User: How can a nanobody grip a site where greasy side chains lie among histidines, acids and polar loops? The target is a bacterial YcfA-like protein.

Target sequence: MGRLSNISGKQTVKIFEKFGYAVDHQTGSHIILWHESKPILSVPNHKELAPGLLRSLIRQAEITVDEFLGNK

Starting nanobody: QVQLVESGGGVVQTGDSLMLSCTVSGHAFRTLDIGWFRQTPRKQREFVAAISNKTGDTIYGNSVKGRFTVSRDNAKNMVYLRMNSLKPEDTAVYFCAVLAGDIRTGLNAEGPAYWGQGTQVTVSS

The two are predicted to dock like this:
């Protein structure tokens, strides 16, 4: 059980990099993350991401909220 | 790292039908959501239609709803746009694009992660 408030786009990218994602490029205000076999992610480069968006990204990355938060 | 190649564009007359194809490579096709967008020279790209390759769910822009159908062939790594009852207002360069994450993310031109080079569709009166 974790809290997903006060997490920035840049922090989110850094966490996903620990799970095999790599920054591919940026389009507009979104950072595009590449993984060979998992869905491509679009992370807004905002100072704080909505918790609902974070839950969706975590689900797409095929990890748990606990795994995500454990790698802050 | 994803490549998208559009084909099937051309010149047609008002009322005609046309099918566009988008060949997708460089990533697992079934993990991608694919959208179609169109652009005229002085306007921003407009969302046309999208399909989730995972679920088969589709979304259509209001201006094409009921006339256009998006579909997929997972075995061929292709997405299609069938355009019926074409009007001169449908004249544009049509692009397919990878929508990152959520199918809703690609409803505007800033959402897609990767773009094809486009194919021209011209509808004569």
């Amino acid at each position: 059980m974790g809290r997903l408030s006060n997490i920035s786009g840049k922090q989110t990218v850094k966490i996903f990099e620990k799970f095999g994602y790599a920054v591919d490029h940026q389009t507009g205000s979104h950072i595009i993350l590449w993984h060979e076999s998992k869905p491509i992610l679009s992370v807004p480069n905002h100072k704080e991401l909505a918790p609902g968006l974070l839950r969706s990204l975590i689900r797409q990355a095929e990890i748990t909220v606990d795994e995500f938060l454990g790698n802050k | 790292q994803v490549q998208l190649v559009e084909s099937g564009g051309g010149v047609v007359q008002t009322g005609d039908s046309l099918m566009l194809s988008c060949t997708v490579s460089g990533h697992a096709f079934r993990t991608l959501d694919i959208g179609w967008f169109r652009q005229t020279p002085r306007k921003q790209r407009e969302f046309v239609a999208a399909i989730s390759n995972k679920t088969g769910d589709t979304i259509y822009g209001n201006s094409v709803k009921g006339r256009f159908t998006v579909s997929r062939d997972n075995a061929k790594n292709m997405v299609y746009l069938r355009m019926n009852s074409l009007k001169p207002e449908d004249t544009a360069v049509y692009f397919c694009a990878v929508l990152a994450g959520d199918i809703r993310t690609g409803l505007n031109a800033e959402g897609p992660a990767y773009w094809g080079q486009g194919t021209q569709v011209t509808v004569s009166s």

Expert: It has to cover nonpolar surface while finding partners for the polar groups it takes out of water. All structures here are modelled, and their binding effects are predicted rather than measured. Numbering runs sequentially along each chain, not by an antibody scheme. Each round mutates the template, the best design so far. At first that is the starting nanobody, which cannot be placed reliably on the target.

User: What does T31->I + Y114->H do?

Expert: Predicted affinity is lower. The binder's CDR1 loop gains a greasier side chain and its CDR3 a smaller, more polar ring. Neither design has a dependable pose, so contacts cannot explain the loss.

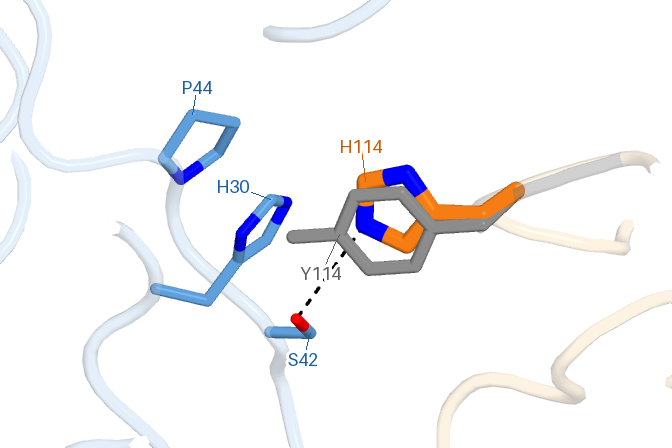
Y114->H near target H30, S42 and P44, with the old binder laid onto the new pose, the old side chain gray, the new one orange and target residues blue. Dashes in these pictures mark polar contacts in a single prediction; the description keeps to bonds found in a majority of the models.

User: And G101->D + A113->K?

Expert: This also lowers predicted affinity. Both mutations put charges into CDR3, and one removes a flexible glycine, but the placement remains too uncertain to identify a cause.

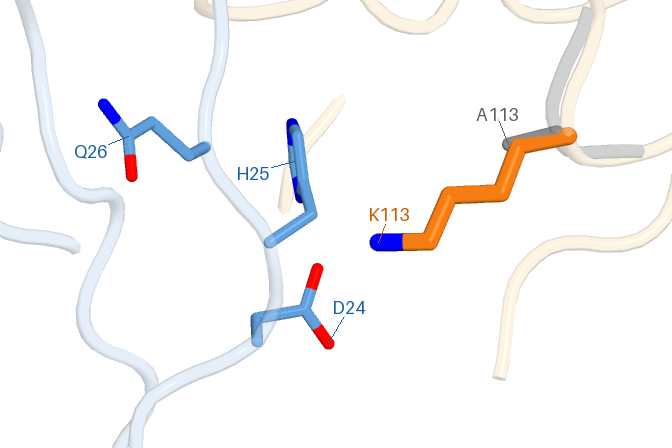
A113->K near target D24, H25 and Q26, with the old binder overlaid on the new pose.

User: What about T31->R alone?

Expert: Predicted affinity is higher, and this becomes the template. A credible pose emerges, with binder R31 lying against target W34 and S37 and hydrogen bonding to the backbone of H35, E36 and K38. Arginine's reach and multiple donors probably suit this loop's carbonyls, whereas threonine is short and isoleucine's side chain cannot hydrogen bond.

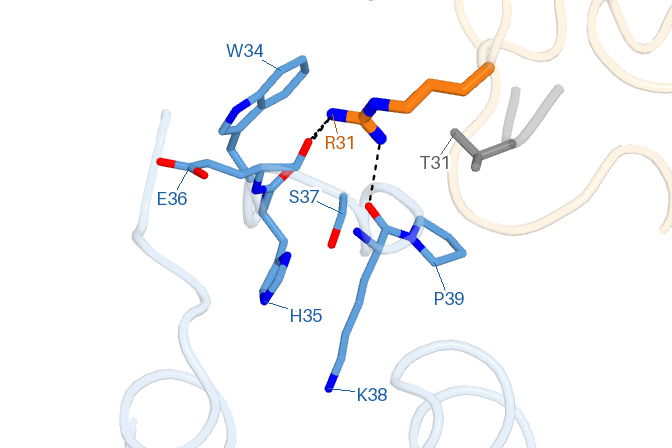
T31->R beside the target stretch from W34 to P39.

User: How does A113->P + Y114->F fare?

Expert: It has lower predicted affinity and is dropped. In the template, binder A113 touches target I32 and makes a backbone hydrogen bond to H25. Binder Y114 bonds to target D24 and rests against H25, W34 and I40. The mutant's pose is uncertain. Losing the tyrosine hydroxyl or stiffening the loop could be responsible, and this pair cannot separate the two.

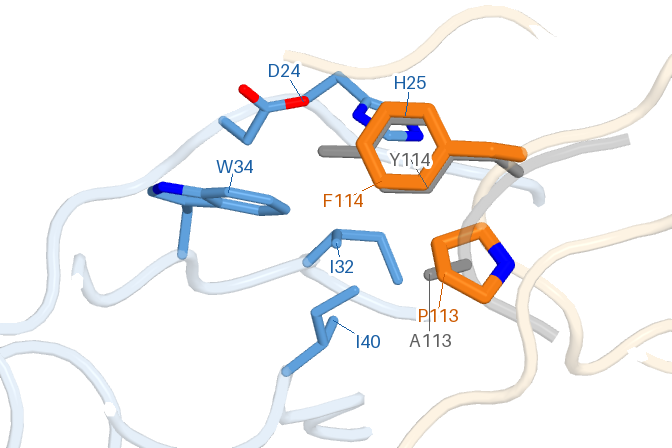
A113->P + Y114->F with target D24, H25, I32, W34 and I40.

User: What comes of E110->D + P112->V?

Expert: Higher predicted affinity, so both CDR3 mutations are kept. Binder E110 only grazes target H30 and S42, while the shorter D110 settles against H30. Binder V112 brushes target T27, as the proline does, and also I32, and binder A113 now reaches target I40. The loop may sit more snugly, though neither mutation can be credited alone.

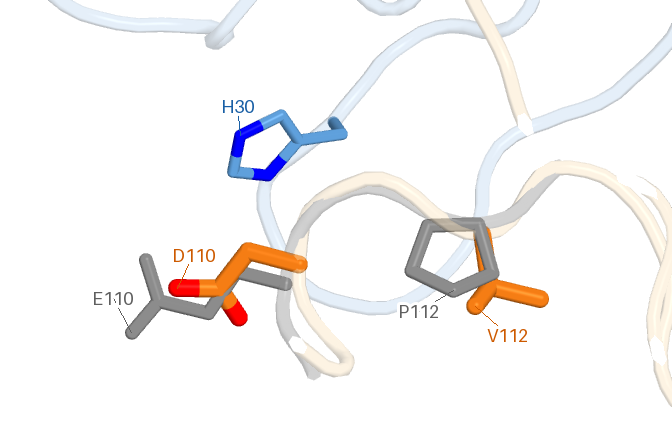
E110->D + P112->V with target H30.

User: Next, R31->F + V98->A?

Expert: Predicted affinity falls, and the template stands. Binder F31 leans on target P39 but cannot make arginine's hydrogen bonds, and A98 in CDR3 loses valine's faint contact with target I40. The pose shifts, bringing binder H27 onto the target while binder A28 and A100 lose packing. The missing polar bonds are a plausible cost, but the smaller residue at 98 may contribute.

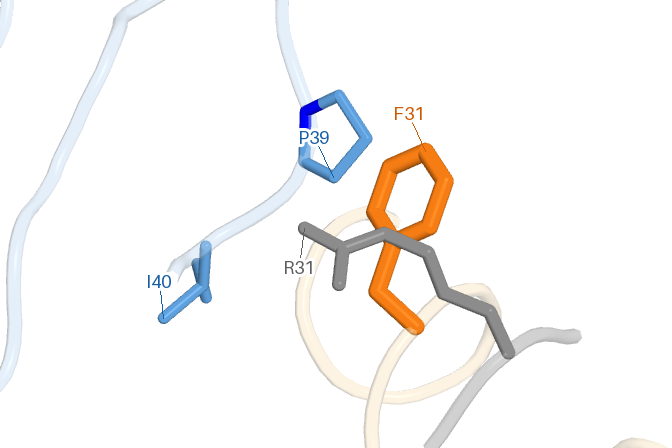
R31->F near target P39 and I40, with the old binder superimposed on the new pose.

User: And D110->Q + A113->L?

Expert: Predicted affinity is far lower. The template has D110 against target H30 and A113 against target I32 and I40, whereas the mutant has no trustworthy placement. Leucine matches those isoleucines chemically but may be too bulky, and glutamine changes both length and charge at 110.

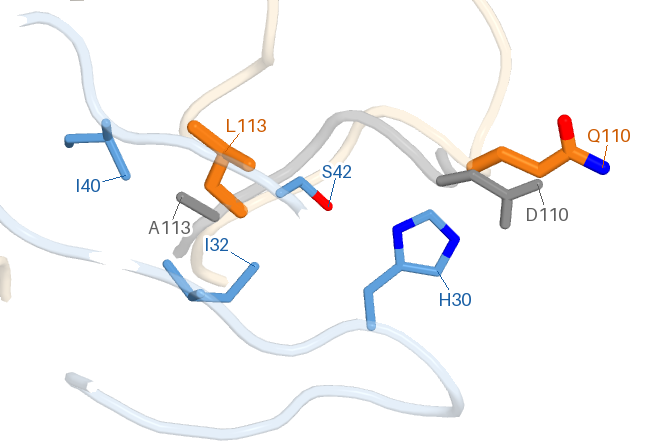
D110->Q + A113->L with target H30, I32, I40 and S42.

User: What does A113->P do by itself?

Expert: It raises predicted affinity and joins the template. Like alanine, binder P113 contacts target I32 and I40 and keeps the backbone bond to H25. Binder G111 gains a backbone hydrogen bond to target S42, although binder A100 loses packing and G101 loses its backbone bond with target I40. Proline may hold the loop in a useful shape. Its earlier setback could therefore reflect the accompanying F114 or the different residues at 110 and 112.

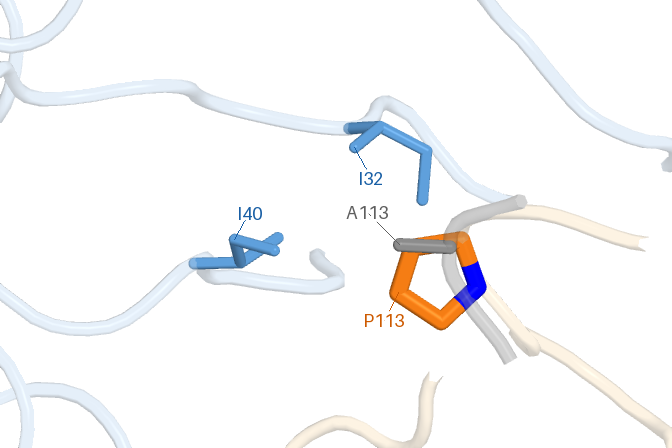
A113->P beside target I32 and I40.

User: What about K54->E, in CDR2?

Expert: Predicted affinity is lower, so lysine stays. Neither side chain makes a lasting target contact. Elsewhere, binder R31 gains a salt bridge to target E62 but gives up bonds to the E36 and K38 backbone, and binder H27 replaces A28 against target W34. The effect appears indirect.

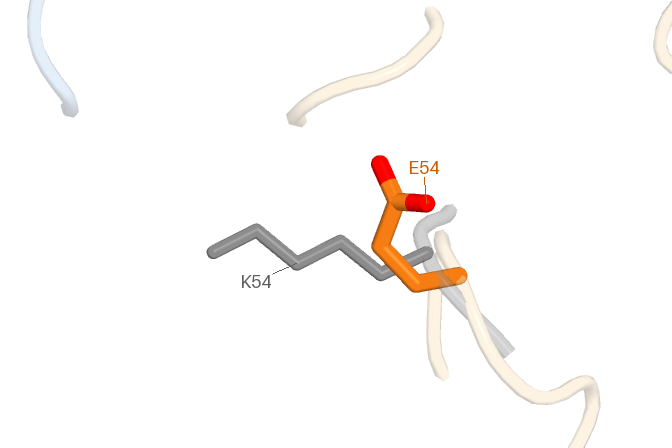
K54->E, with no target residue near enough to draw.

User: How about L32->N + Y114->F?

Expert: The pair gives higher predicted affinity and is carried forward. In CDR1, L32 hardly reaches target I40, whereas N32 fits against P39 and I40 and hydrogen bonds to the I40 backbone. Binder F114 still covers target H25 and I40 but loses the D24 bond and W34 contact. Binder H27 gains bonds to the target loop's backbone as R31 loses some. Asparagine's new bond may outweigh the lost hydroxyl, but the mutations are not tested apart here.

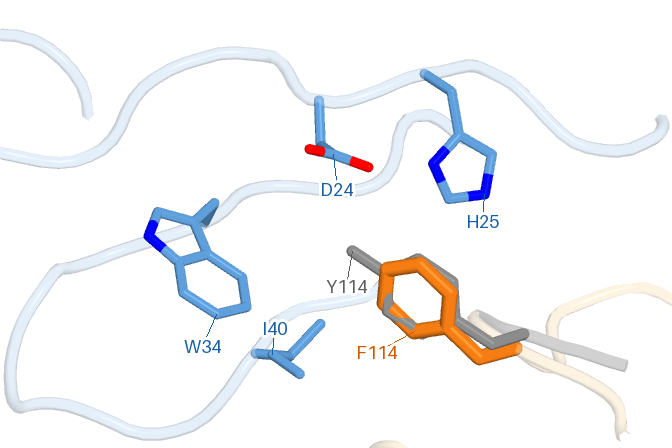
Y114->F with target D24, H25, W34 and I40.

User: What happens with K54->E + G111->P?

Expert: Predicted affinity drops sharply. Binder E54 stays off the target. P111 in CDR3 meets target T27 and H30, but glycine's backbone bond to target S42 disappears, and binder N32 leaves target P39. Proline has no amide hydrogen and restricts backbone angles, either of which could break that bond.

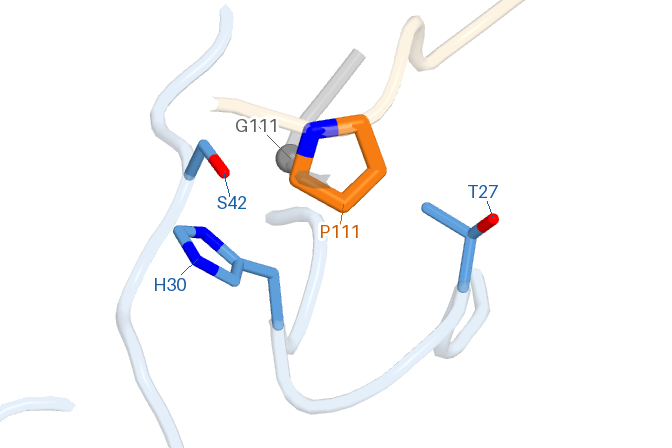
G111->P with target T27, H30 and S42.

User: And V112->L + F114->Y?

Expert: Much lower predicted affinity. Binder L112 skims target T27 just as valine does. Binder Y114 recovers the hydrogen bond to target D24, while framework V2 loses contact with target W34. These small changes do not readily explain so large a loss, but restoring a hydrogen bond evidently guarantees no gain.

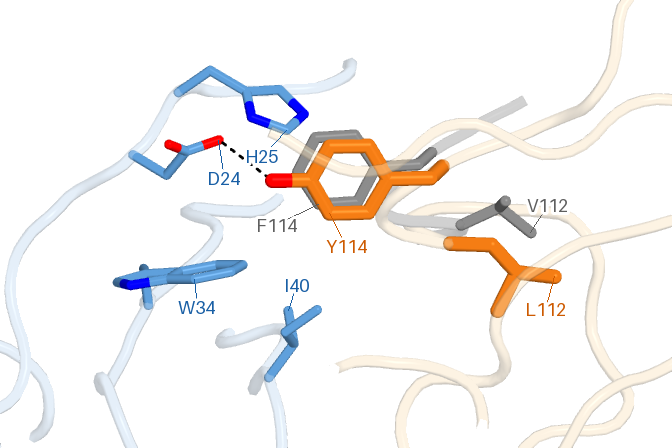
V112->L + F114->Y with target D24, H25, W34 and I40.

User: What does T55->D + G111->P give?

Expert: Here too, predicted affinity is far lower. Position 55 in CDR2 has no stable target contact before or after. Binder P111 again exchanges the bond to target S42 for packing against T27 and H30, and binder N32 loses target P39. The repetition casts suspicion on proline.

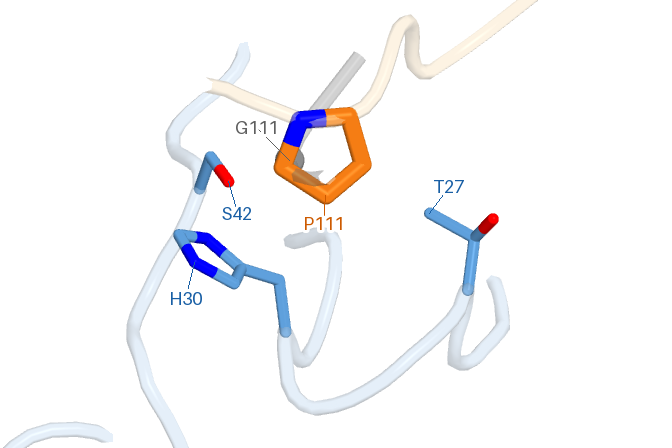
G111->P beside target T27, H30 and S42.

User: What about A100->P + G111->P?

Expert: Predicted affinity ends up far below the template's. There, binder A100 lies against target L41 and S42, and binder G111 bonds to S42. With both replaced, no reliable pose is found, perhaps because CDR3 is too constrained to fit that strand.

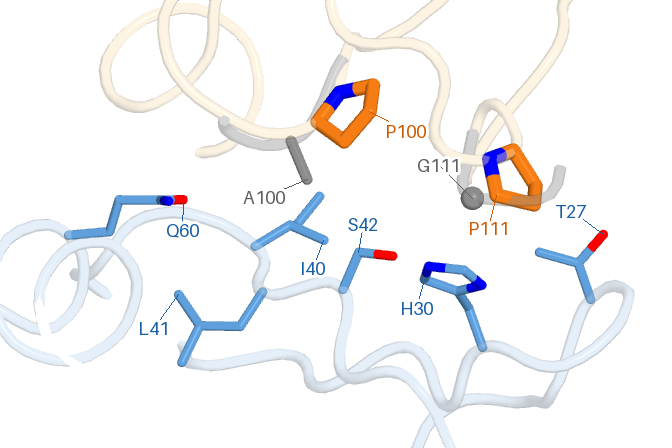
A100->P + G111->P with target T27, H30, I40, L41, S42 and Q60.

User: And K54->E + A100->P?

Expert: Predicted affinity is higher, making this the template. Binder E54 remains out of contact, and P100 only grazes target S42, giving up alanine's packing. Binder H27 takes over target S37 from R31, which forms a salt bridge with target E62. That bridge also appears in losing designs, so it is not a sufficient explanation. Since K54->E alone loses on an earlier template, loop stiffening by P100 is a candidate, but this round does not isolate it.

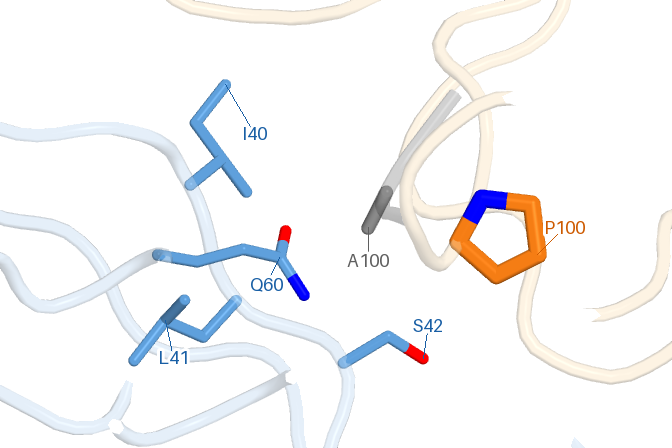
A100->P with target I40, L41, S42 and Q60.

User: How does T105->V + G111->P compare?

Expert: Its predicted affinity is much lower. In CDR3, V105 loses threonine's light touch on target S56. Binder P111 rests on target H30 without the S42 bond. Binder D110 also loses a hydrogen bond to target S29, and binder N32 parts from target P39, suggesting a disturbance beyond the mutated positions.

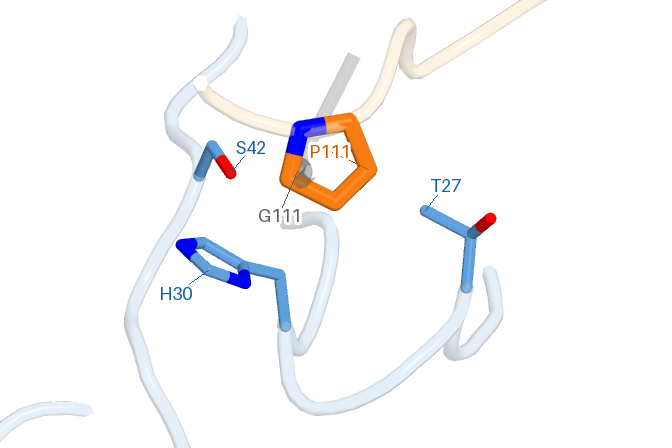
G111->P near target T27, H30 and S42.

User: And T55->D + G111->P on this template?

Expert: Once more, predicted affinity is far lower. Binder D55 stays clear of the target, while P111 contacts target T27 and H30, and the bonds to target S42 and S29 are lost. Extra packing by binder F114 against target D24 and I32 apparently cannot compensate.

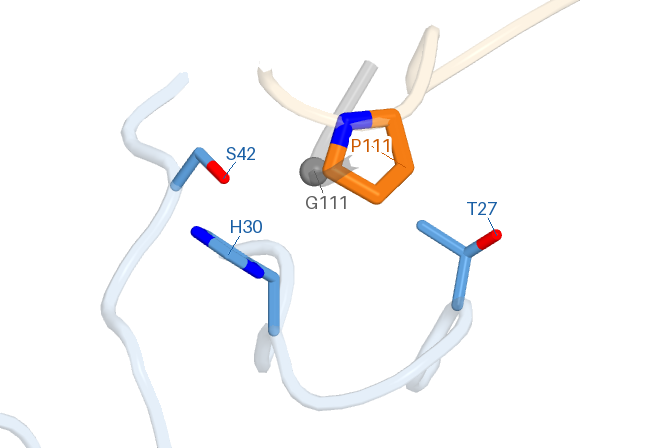
G111->P alongside target T27, H30 and S42.

User: Which design is best overall?

Expert: The one carrying T31->R + L32->N + K54->E + A100->P + E110->D + P112->V + A113->P + Y114->F. Its predicted affinity is far higher than the starting nanobody's, and its interface is modelled with confidence.

Final sequence: QVQLVESGGGVVQTGDSLMLSCTVSGHAFRRNDIGWFRQTPRKQREFVAAISNETGDTIYGNSVKGRFTVSRDNAKNMVYLRMNSLKPEDTAVYFCAVLPGDIRTGLNADGVPFWGQGTQVTVSS

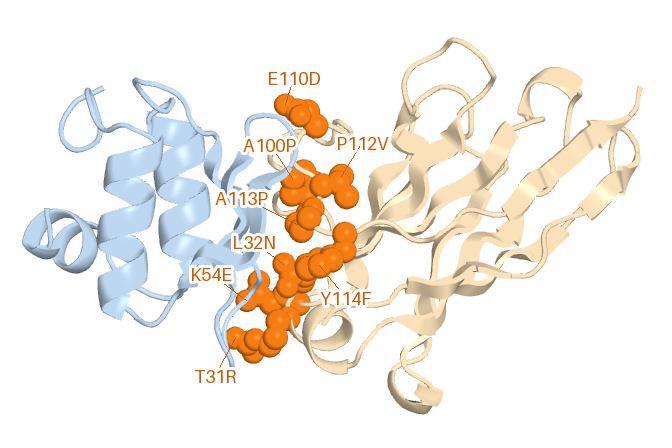
The final complex, with the target pale blue, the binder pale orange and side chains that differ from the start as orange spheres.

User: So what does this target want from a binder?

Expert: The predictions favor a CDR1 whose polar side chains can bond to the target's loop backbone. Binder H27 bonds to target H35, E36 and K38, the long R31 bonds to target S37 and pairs with E62, and the compact N32 bonds to target I40.

In CDR3, they favor a short acid at 110 to bond with target S29, glycine at 111 for the backbone bond to target S42, proline at 113 against target I32 and I40, and phenylalanine at 114 over target H25 and I40. Binder V2 and H27 cover target W34.

They argue most consistently against proline at binder 111, which accompanies a large predicted loss in every pairing, despite sometimes adding packing. Greasy residues at 31 and leucine at 112 or 113 also look unfavorable, though each is seen only alongside another mutation. Overall, the models favor close packing around target I40 that leaves the bonds involving backbone intact.